The target is a protein-tyrosine-phosphatase from an unclassified member of Candidatus Margulisiibacteriota.

Target sequence: MLDLHSHILPGLDDGPQTEAESITMIKCMDKLGFKHIVASPHYIQGLYENSSDIVSSAVKNIWSRFEENNISTQIISANEVFIDSVFNDSGEMADFHVCGRKCPFILLEAPFNSFMIETLYNIIFELTNKQVKVILVHPERSMELVRHFHLFEELVARDVKLQVNLMSLIGAYGNHSRMVAEKLLEENMVFGIGSDIHTVKQAAHDIPKALIRINELIGEVRLSLMMKNAKEELGVCS

Starting binder sequence: GAEEQLRLDQIAGETDRARRAAKWVRRQAKAAGRFGRRERRRLRYVRRRVRRLIAEVEARYLPSPKGRELLAQLLELLQ

Predicted structure:
């Protein structure tokens, strides 16, 4: 399985703070069958300034522990980039890690509260001009999008890829986020799923429950096809 | 109603994110052995977000028991 969204690198953000916690989380995901995990620490100007080199170094470091811990999972470097942090003061893309080996993808986070949808459309337009594709992470958690479901159809029409959080399906972020995540999956609008794990407890207890729920909702065949398609578009080896 | 509950759930999530961010900033400052310009900028970021949430809860959600609980948590983060 492919996890498009996680906070597994130690000490970079509000995820695990120790290598031991990070390894435990990754072992939980490996045991569940996640053979590819996108490590996407926050990139938020003024708070979490996890540059591409910082992310690459953290991945290299944690990778060196995998053999001794019997972990077969592959880590893909990325950042979860907040909408106001995509461009630096000079108007160029900030120094975060893009995802994908064929075409660069940005994992973009919209605000949870109401915002002007045109702000998101303008950023998507500028990224398209730079030949960068967008994965919009956990959009079922954004009030603006939850209130106006037709916006998801407009985003997909703009070639925006939607990543739904697994834990939304067990109500971890409230009933509205759960209902929207379920509808997006049922209507086949989802590019891929992400764990968005930050803790050992989430990896060990919440993700297994969420996997049961998604299999009940869409079945193993649709889930497998979704992950296969996401891997192909990201250029991830099978 | 339903919209109020949606926003209160989001505020709870944002409060947890702010709490974890504040903890991380303090940990970074301790590791650096000082509280310099970078650490002050990070703390200002977190405190600004917390103050915005307080203002929203006080303006709109004080009648709600959940809103009052969140206000108490948010005020604690400013201390």
């Amino acid at each position: 399985m492919l996890d498009l969204h996680s906070h597994i690198l130690p000490g970079l953000d509000d995820g695990p703070q120790t290598e031991a916690e990070s390894i435990t989380m990754i072992k939980c995901m490996d045991k569940l069958g996640f053979k590819h995990i996108v490590a996407s620490p926050h990139y938020i100007q003024g708070l979490y300034e996890n540059s591409s080199d910082i992310v690459s170094s953290a991945v290299k470091n944690i990778w060196s522990r995998f053999e001794e811990n019997n972990i077969s999972t592959q880590i893909i470097s990325a950042n979860e980039v907040f909408i106001d942090s995509v461009f630096n003061d000079s108007g160029e893309m900030a120094d975060f890690h893009v995802c994908g080996r064929k075409c660069p993808f940005i994992l973009l986070e919209a605000p949870f509260n109401s915002f002007m949808i045109e702000t998101l459309y303008n950023i998507i337009f500028e990224l398209t001009n730079k030949q960068v594709k967008v994965i919009l992470v956990h959009p079922e958690r954004s009030m603006e999008l939850v209130r106006h479901f037709h916006l998801f159809e407009e985003l997909v029409a703009r070639d925006v890829k939607l990543q739904v959080n697994l834990m939304s399906l067990i109500g971890a972020y409230g009933n509205h986020s759960r209902m929207v995540a379920e509808k997006l999956l049922e209507e086949n609008m989802v590019f891929g799923i992400g764990s968005d794990i930050h803790t050992v407890k989430q990896a060990a207890h919440d993700i297994p429950k969420a996997l049961i729920r998604i299999n009940e909702l869409i079945g193993e065949v649709r889930l497998s096809l979704m992950m296969k398609n996401a891997k192909e578009e990201l250029g991830v080896c099978s | 109603g339903a919209e109020e509950q949606l926003r209160l759930d989001q505020i709870a999530g944002e409060t947890d994110r702010a709490r974890r961010a504040a903890k991380w900033v303090r940990r970074q400052a301790k590791a650096a052995g000082r509280f310099g310009r970078r650490e002050r900028r990070r703390l200002r970021y977190v405190r600004r977000r917390v103050r915005r949430l307080i203002a929203e809860v006080e303006a709109r959600y004080l009648p709600s028991p959940k809103g009052r609980e969140l206000l108490a948590q948010l005020l604690e983060l400013l201390q």

All structures and binding changes described here are a model's predictions, not measurements.

Problem: The starting binder is the reference. How does it respond to Gln10→Asn/Arg42→Lys/Tyr45→His/Val46→Ile, with position 10 in its first helix and the rest in its second?

Solution: This candidate is less likely to bind, by the model. Gln10 hydrogen-bonds to the backbone of target Phe112 and Arg141, which the shorter Asn does not. Lys42 loses arginine's hydrogen bond to the backbone of target Leu47, and His45 loses tyrosine's contact with target Ile44. Ile46 sits more closely against that leucine, apparently too little compensation.

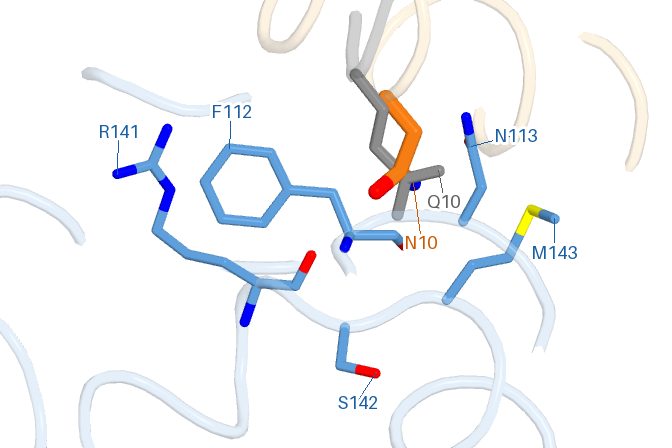
Gln10→Asn near target Phe112, Arg141 and Met143, with the old side chain gray, the new one orange and target residues blue. In every panel, a dashed line is a polar contact in that particular model; the text counts only contacts that most of the models share.

Problem: What comes of Trp24→Phe/Arg27→Asn in the first helix?

Solution: The pair is predicted to be advantageous and becomes the reference. Phe24 gives up tryptophan's hydrogen bond to the backbone of target Gly11, but keeps the packing against target Leu12, Asp13 and Tyr48 and adds packing against Gly11 and Gln17. Asn27 preserves arginine's hydrogen bond to target Gln17. The smaller ring may fit these loops better, though neither replacement is tested alone.

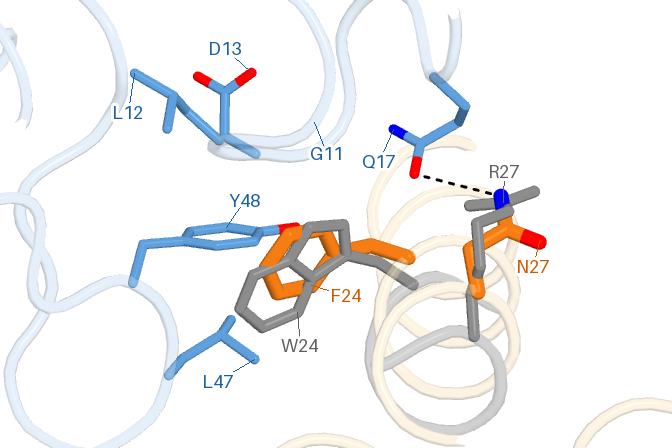
Trp24→Phe/Arg27→Asn beside target Leu12, Asp13, Gln17 and Tyr48.

Problem: How does the first helix take Arg17→Met/Ala21→Tyr?

Solution: The prediction is severely damaging, with no reliable placement of the binder. In the reference, Arg17 forms a salt bridge with target Glu109, which methionine cannot make. Ala21 only grazes target Asp14, Leu47 and Tyr48, and a tyrosine there may be too bulky. The candidate is discarded.

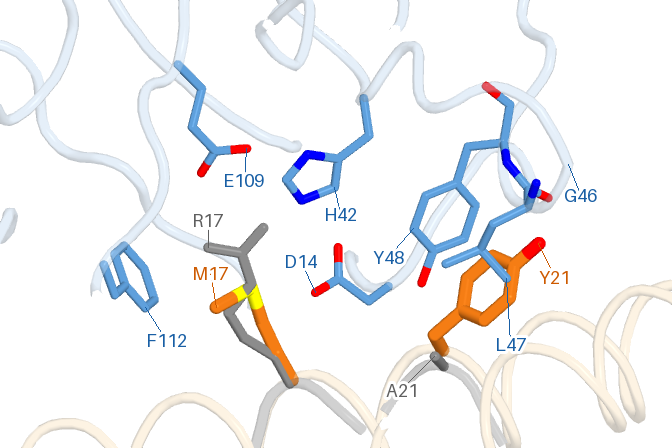
Arg17→Met/Ala21→Tyr laid onto the reference pose, near target Leu47, Tyr48, Glu109 and Phe112.

Problem: What about Leu6→Met/Arg20→Lys in the first helix, with Arg42→Gln in the second?

Solution: The model finds this harmful, and the reference stays. The binder docks differently, and Met6 loses leucine's hold on target Met143 and His176. Arg20 had paired with target Asp14 and rested against His198, whereas Lys20 merely brushes target Gln45 and Asp84. Gln42 hydrogen-bonds to target Tyr48 instead of the Leu47 backbone.

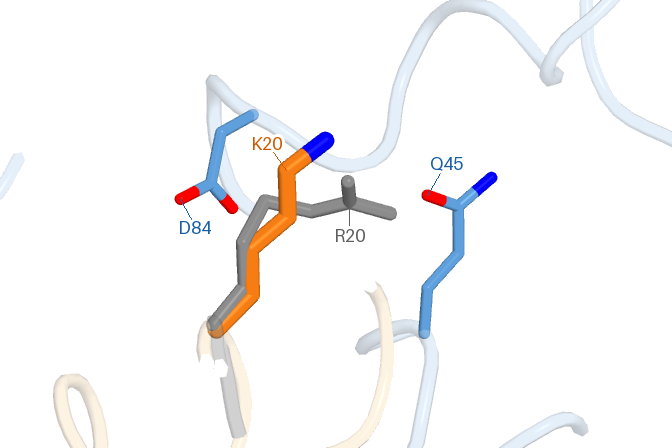
Arg20→Lys near target Gln45 and Asp84, with the old binder laid onto the new pose.

Problem: Ala2→Ser/Phe24→Met alters the opening loop and the first helix. What follows?

Solution: Binding becomes far less likely by the model, which cannot settle on a pose, so neither replacement is kept. Ala2 hydrogen-bonds to target His176 through its backbone, something serine could also do. Suspicion therefore falls on position 24, where flexible methionine may not reproduce a flat ring's fit against target Leu12 and Tyr48.

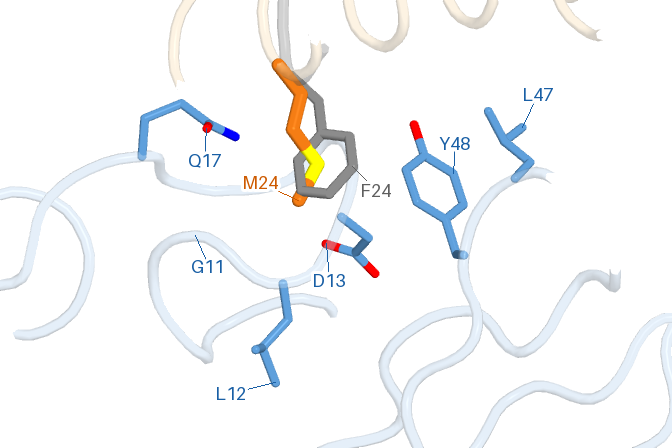
Phe24→Met among target Gly11, Leu12, Asp13, Gln17 and Tyr48.

Problem: How does the second helix fare with Arg41→Glu/Tyr45→His/Val46→His?

Solution: These are predicted to be very damaging, leaving no dependable pose, and are dropped. Tyr45 covers target Ile44, Gly46 and Leu47, and Val46 lightly meets the same leucine. More polar histidines probably suit this greasy patch poorly, while Glu41 would put a negative charge near target Glu49.

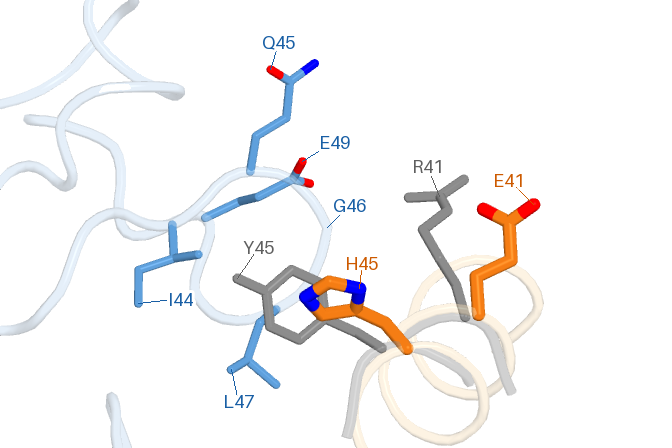
Tyr45→His/Arg41→Glu laid onto the reference pose, beside target Ile44, Leu47 and Glu49.

Problem: What happens with Arg17→Asp/Phe24→Glu/Arg42→Leu, spanning the first two helices?

Solution: The candidate is much less likely to bind, by the model, and is set aside without a credible pose. Glu24 would exchange a well-packed ring for a charge beside target Asp13. Asp17 cannot pair with target Glu109, and the Leu42 side chain cannot hydrogen-bond to the backbone of target Leu47. Any of these could contribute.

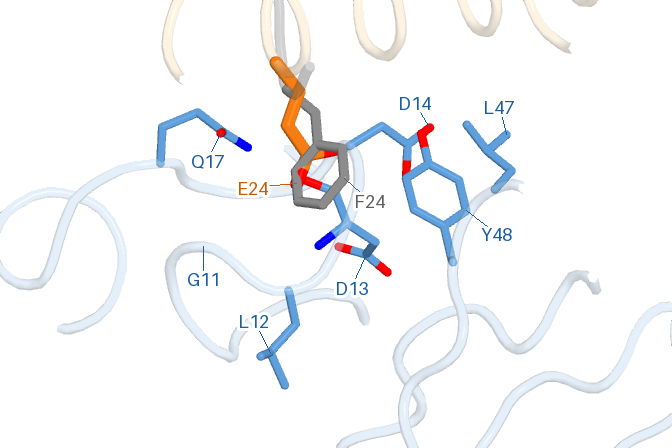
Phe24→Glu laid onto the reference pose, near target Leu12, Asp13 and Tyr48.

Problem: Glu3→Trp/Leu6→Tyr/Tyr45→Glu puts rings near the binder's N-terminus and removes one from its second helix. What is the balance?

Solution: On balance it is predicted to be harmful, and the reference holds. Trp3 lies against target Val146 and Arg147 but forfeits glutamate's salt bridge to that arginine. Tyr6 adds a hydrogen bond to the backbone of target Glu140. Glu45, however, hardly reaches target Leu47 and leaves Ile44, which may outweigh the gains.

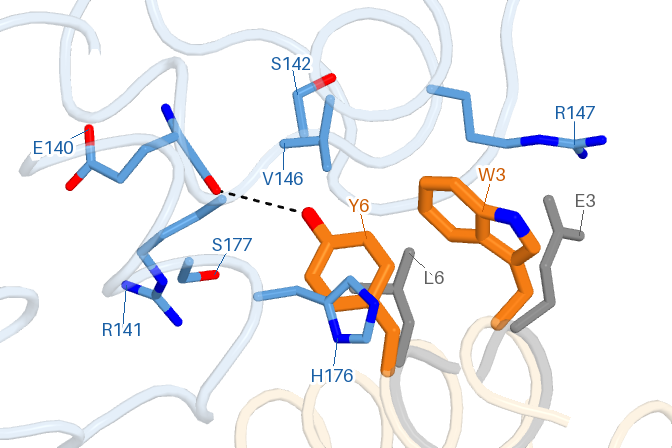
Leu6→Tyr/Glu3→Trp near target Glu140, Val146, Arg147 and His176.

Problem: What does Arg17→Lys/Gln28→Leu do in the first helix?

Solution: The model rates it highly damaging and offers no trustworthy pose, so it is rejected. Lysine retains the charge with which Arg17 meets target Glu109, though not the shape. Leucine cannot supply Gln28's hydrogen bond to the backbone of target Gly11, plausibly the greater loss.

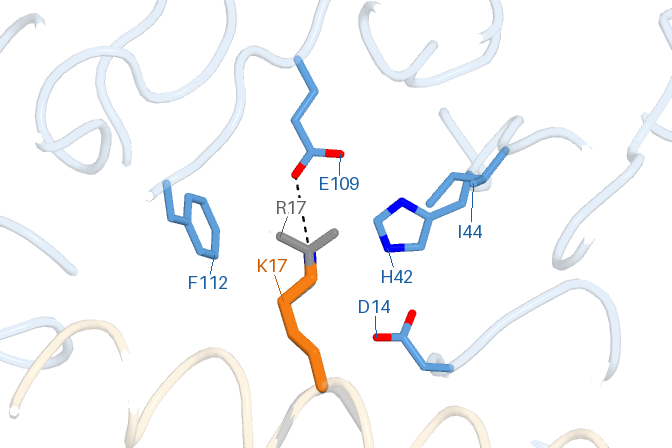
Arg17→Lys near target Glu109 and Phe112.

Problem: Consider Arg60→Gln/Pro63→Glu/Leu75→Arg, in the second helix, the following loop and the third helix. What effect does it have?

Solution: The set is predicted to be helpful and becomes the reference. None of these positions touches the target consistently, before or after, and binder Glu3 even loses its packing against target Arg147. The contacts do not explain the gain.

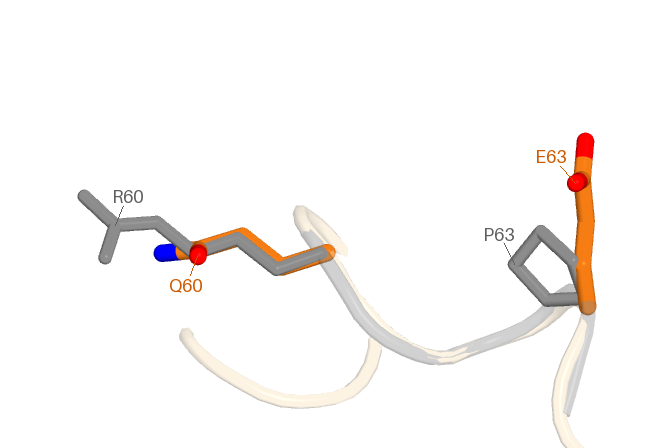
Arg60→Gln/Pro63→Glu, with no target residue close enough to be drawn.

Problem: How about Arg17→Glu/Lys30→Arg/Arg52→Ser, across the first two helices?

Solution: This is predicted to be tolerated, with about no change, and the reference stays. Glu17 sits near the like charge of target Glu109, but stays against Phe112 and forms a salt bridge with target Arg141. With both charges nearby, one pairing may substitute for the other, so Arg17 is not indispensable. Positions 30 and 52 make no lasting contact.

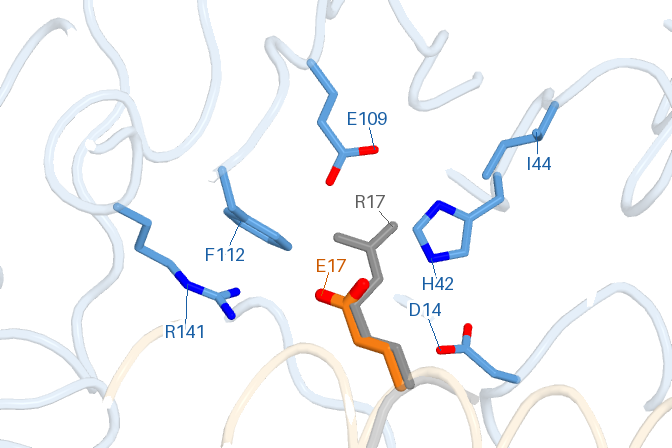
Arg17→Glu near target Glu109, Phe112 and Arg141.

Problem: What results from Glu3→Leu/Arg7→Lys/Arg20→Met/Gln28→Phe, in the opening loop and first helix?

Solution: The candidate is far less likely to bind, by the model, has no convincing pose and is abandoned. Glu3 and Arg7 both lie against target Met143 in the reference. Met20 cannot form the salt bridge to target Asp14, nor Phe28 the hydrogen bond to target Gly11. Those polar losses are likely, but unseparated, causes.

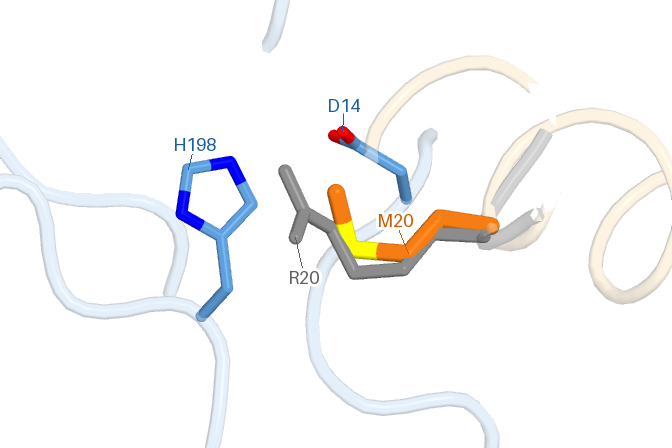
Arg20→Met laid onto the reference pose, beside target Asp14 and His198.

Problem: How does Arg20→Lys/Lys23→Gln/Asn27→His play out along the first helix?

Solution: It is predicted to be strongly harmful and is not kept. Lys20 still touches target Asp14, but loses the salt bridge and the contact with target His198. His27 meets target Gln17 without asparagine's hydrogen bond, and Gln23 no longer brushes it. Charge alone seems insufficient at position 20, where arginine's broad, flat tip may matter.

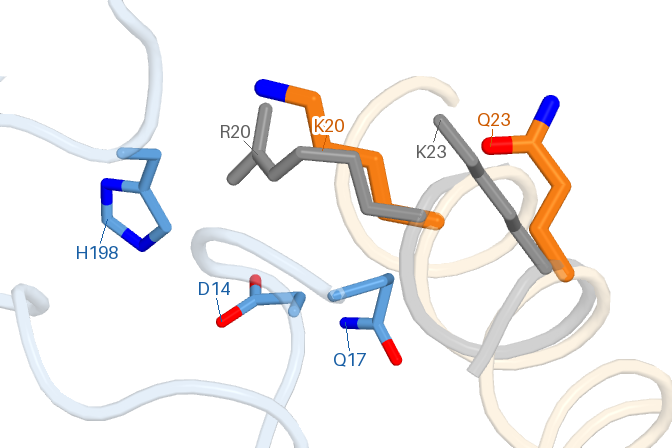
Arg20→Lys/Lys23→Gln near target Asp14, Gln17 and His198.

Problem: What does the model make of Asp9→Ala/Arg17→Phe, both in the first helix?

Solution: It predicts that the pair is damaging, so the reference stands. Ala9 loses aspartate's contact with target Gly174. Phe17 leaves target Glu109 and Phe112 for His42, Ile44, Leu47 and Tyr48, and binder Gln28 loses its hydrogen bond to target Gly11. The added hydrophobic packing apparently does not repay these losses.

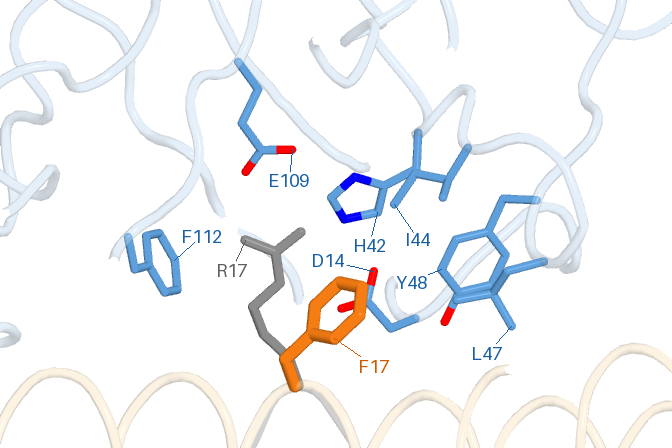
Arg17→Phe among target His42, Ile44, Leu47 and Tyr48.

Problem: What follows from Glu3→Tyr/Arg17→Glu/Ala22→Met/Glu58→Arg, spread over the opening loop and first two helices?

Solution: This candidate is more likely to bind, by the model, and becomes the reference. Glu3 packed only against target Met143, while Tyr3 also reaches Arg147 and His176. Glu17 gives up the salt bridge to target Glu109 and contacts the target only faintly, and Met22 and Arg58 make no steady contact. Binder Arg20 gains a hydrogen bond to the backbone of target Asp14. The tyrosine's broader packing is a plausible contributor, but it is not isolated.

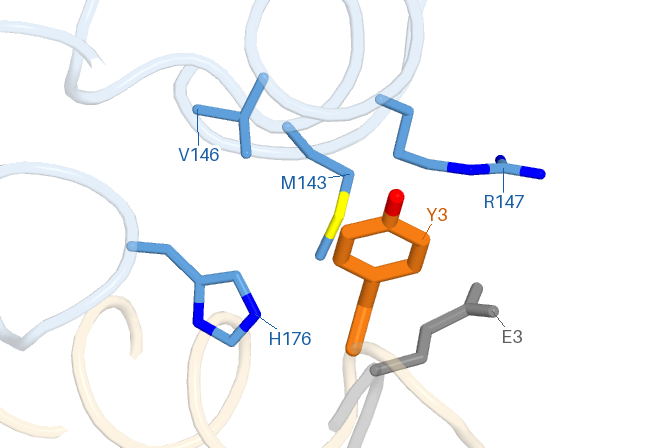
Glu3→Tyr beside target Met143, Arg147 and His176.

This is the best design overall, carrying Glu3→Tyr/Arg17→Glu/Ala22→Met/Trp24→Phe/Arg27→Asn/Glu58→Arg/Arg60→Gln/Pro63→Glu/Leu75→Arg. By the model, it is far more likely to bind than the starting binder, and its interface is confidently placed.

Final binder sequence: GAYEQLRLDQIAGETDEARRAMKFVRNQAKAAGRFGRRERRRLRYVRRRVRRLIAEVRAQYLESPKGRELLAQLRELLQ

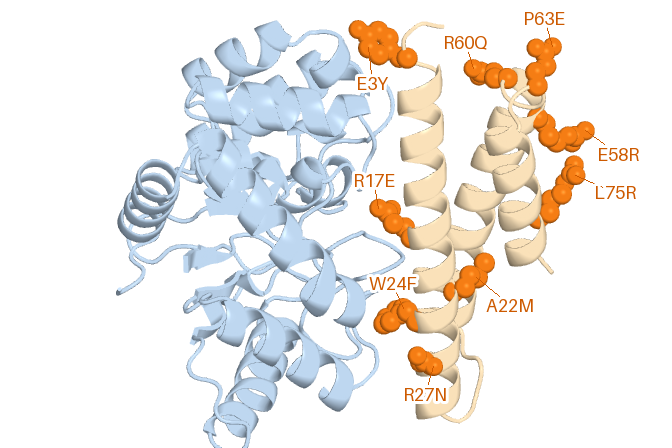
The final complex, with the target pale blue, the binder pale orange and side chains that differ from the start as orange spheres.

What does this target want from a binder? Since the replacements came in groups, each preference is an inference. The predictions favor packing in three places: Tyr3 and Leu6 against target Met143 and His176, a compact aromatic Phe24 against target Leu12, Asp13 and Tyr48, and Tyr45 with Val46 over the target's Ile44 and Leu47 patch.

They also favor polar side chains of the right reach: Gln10 for the backbone of target Phe112 and Arg141, Arg20 for target Asp14, Asn27 for target Gln17, Gln28 for the backbone of target Gly11, and Arg42 for that of target Leu47. Position 17 accepts arginine or glutamate.

The predictions argue against giving up the ring at 24, putting histidine or glutamate at 45, making 28 hydrophobic, and treating lysine as equivalent to arginine at 20 or 42.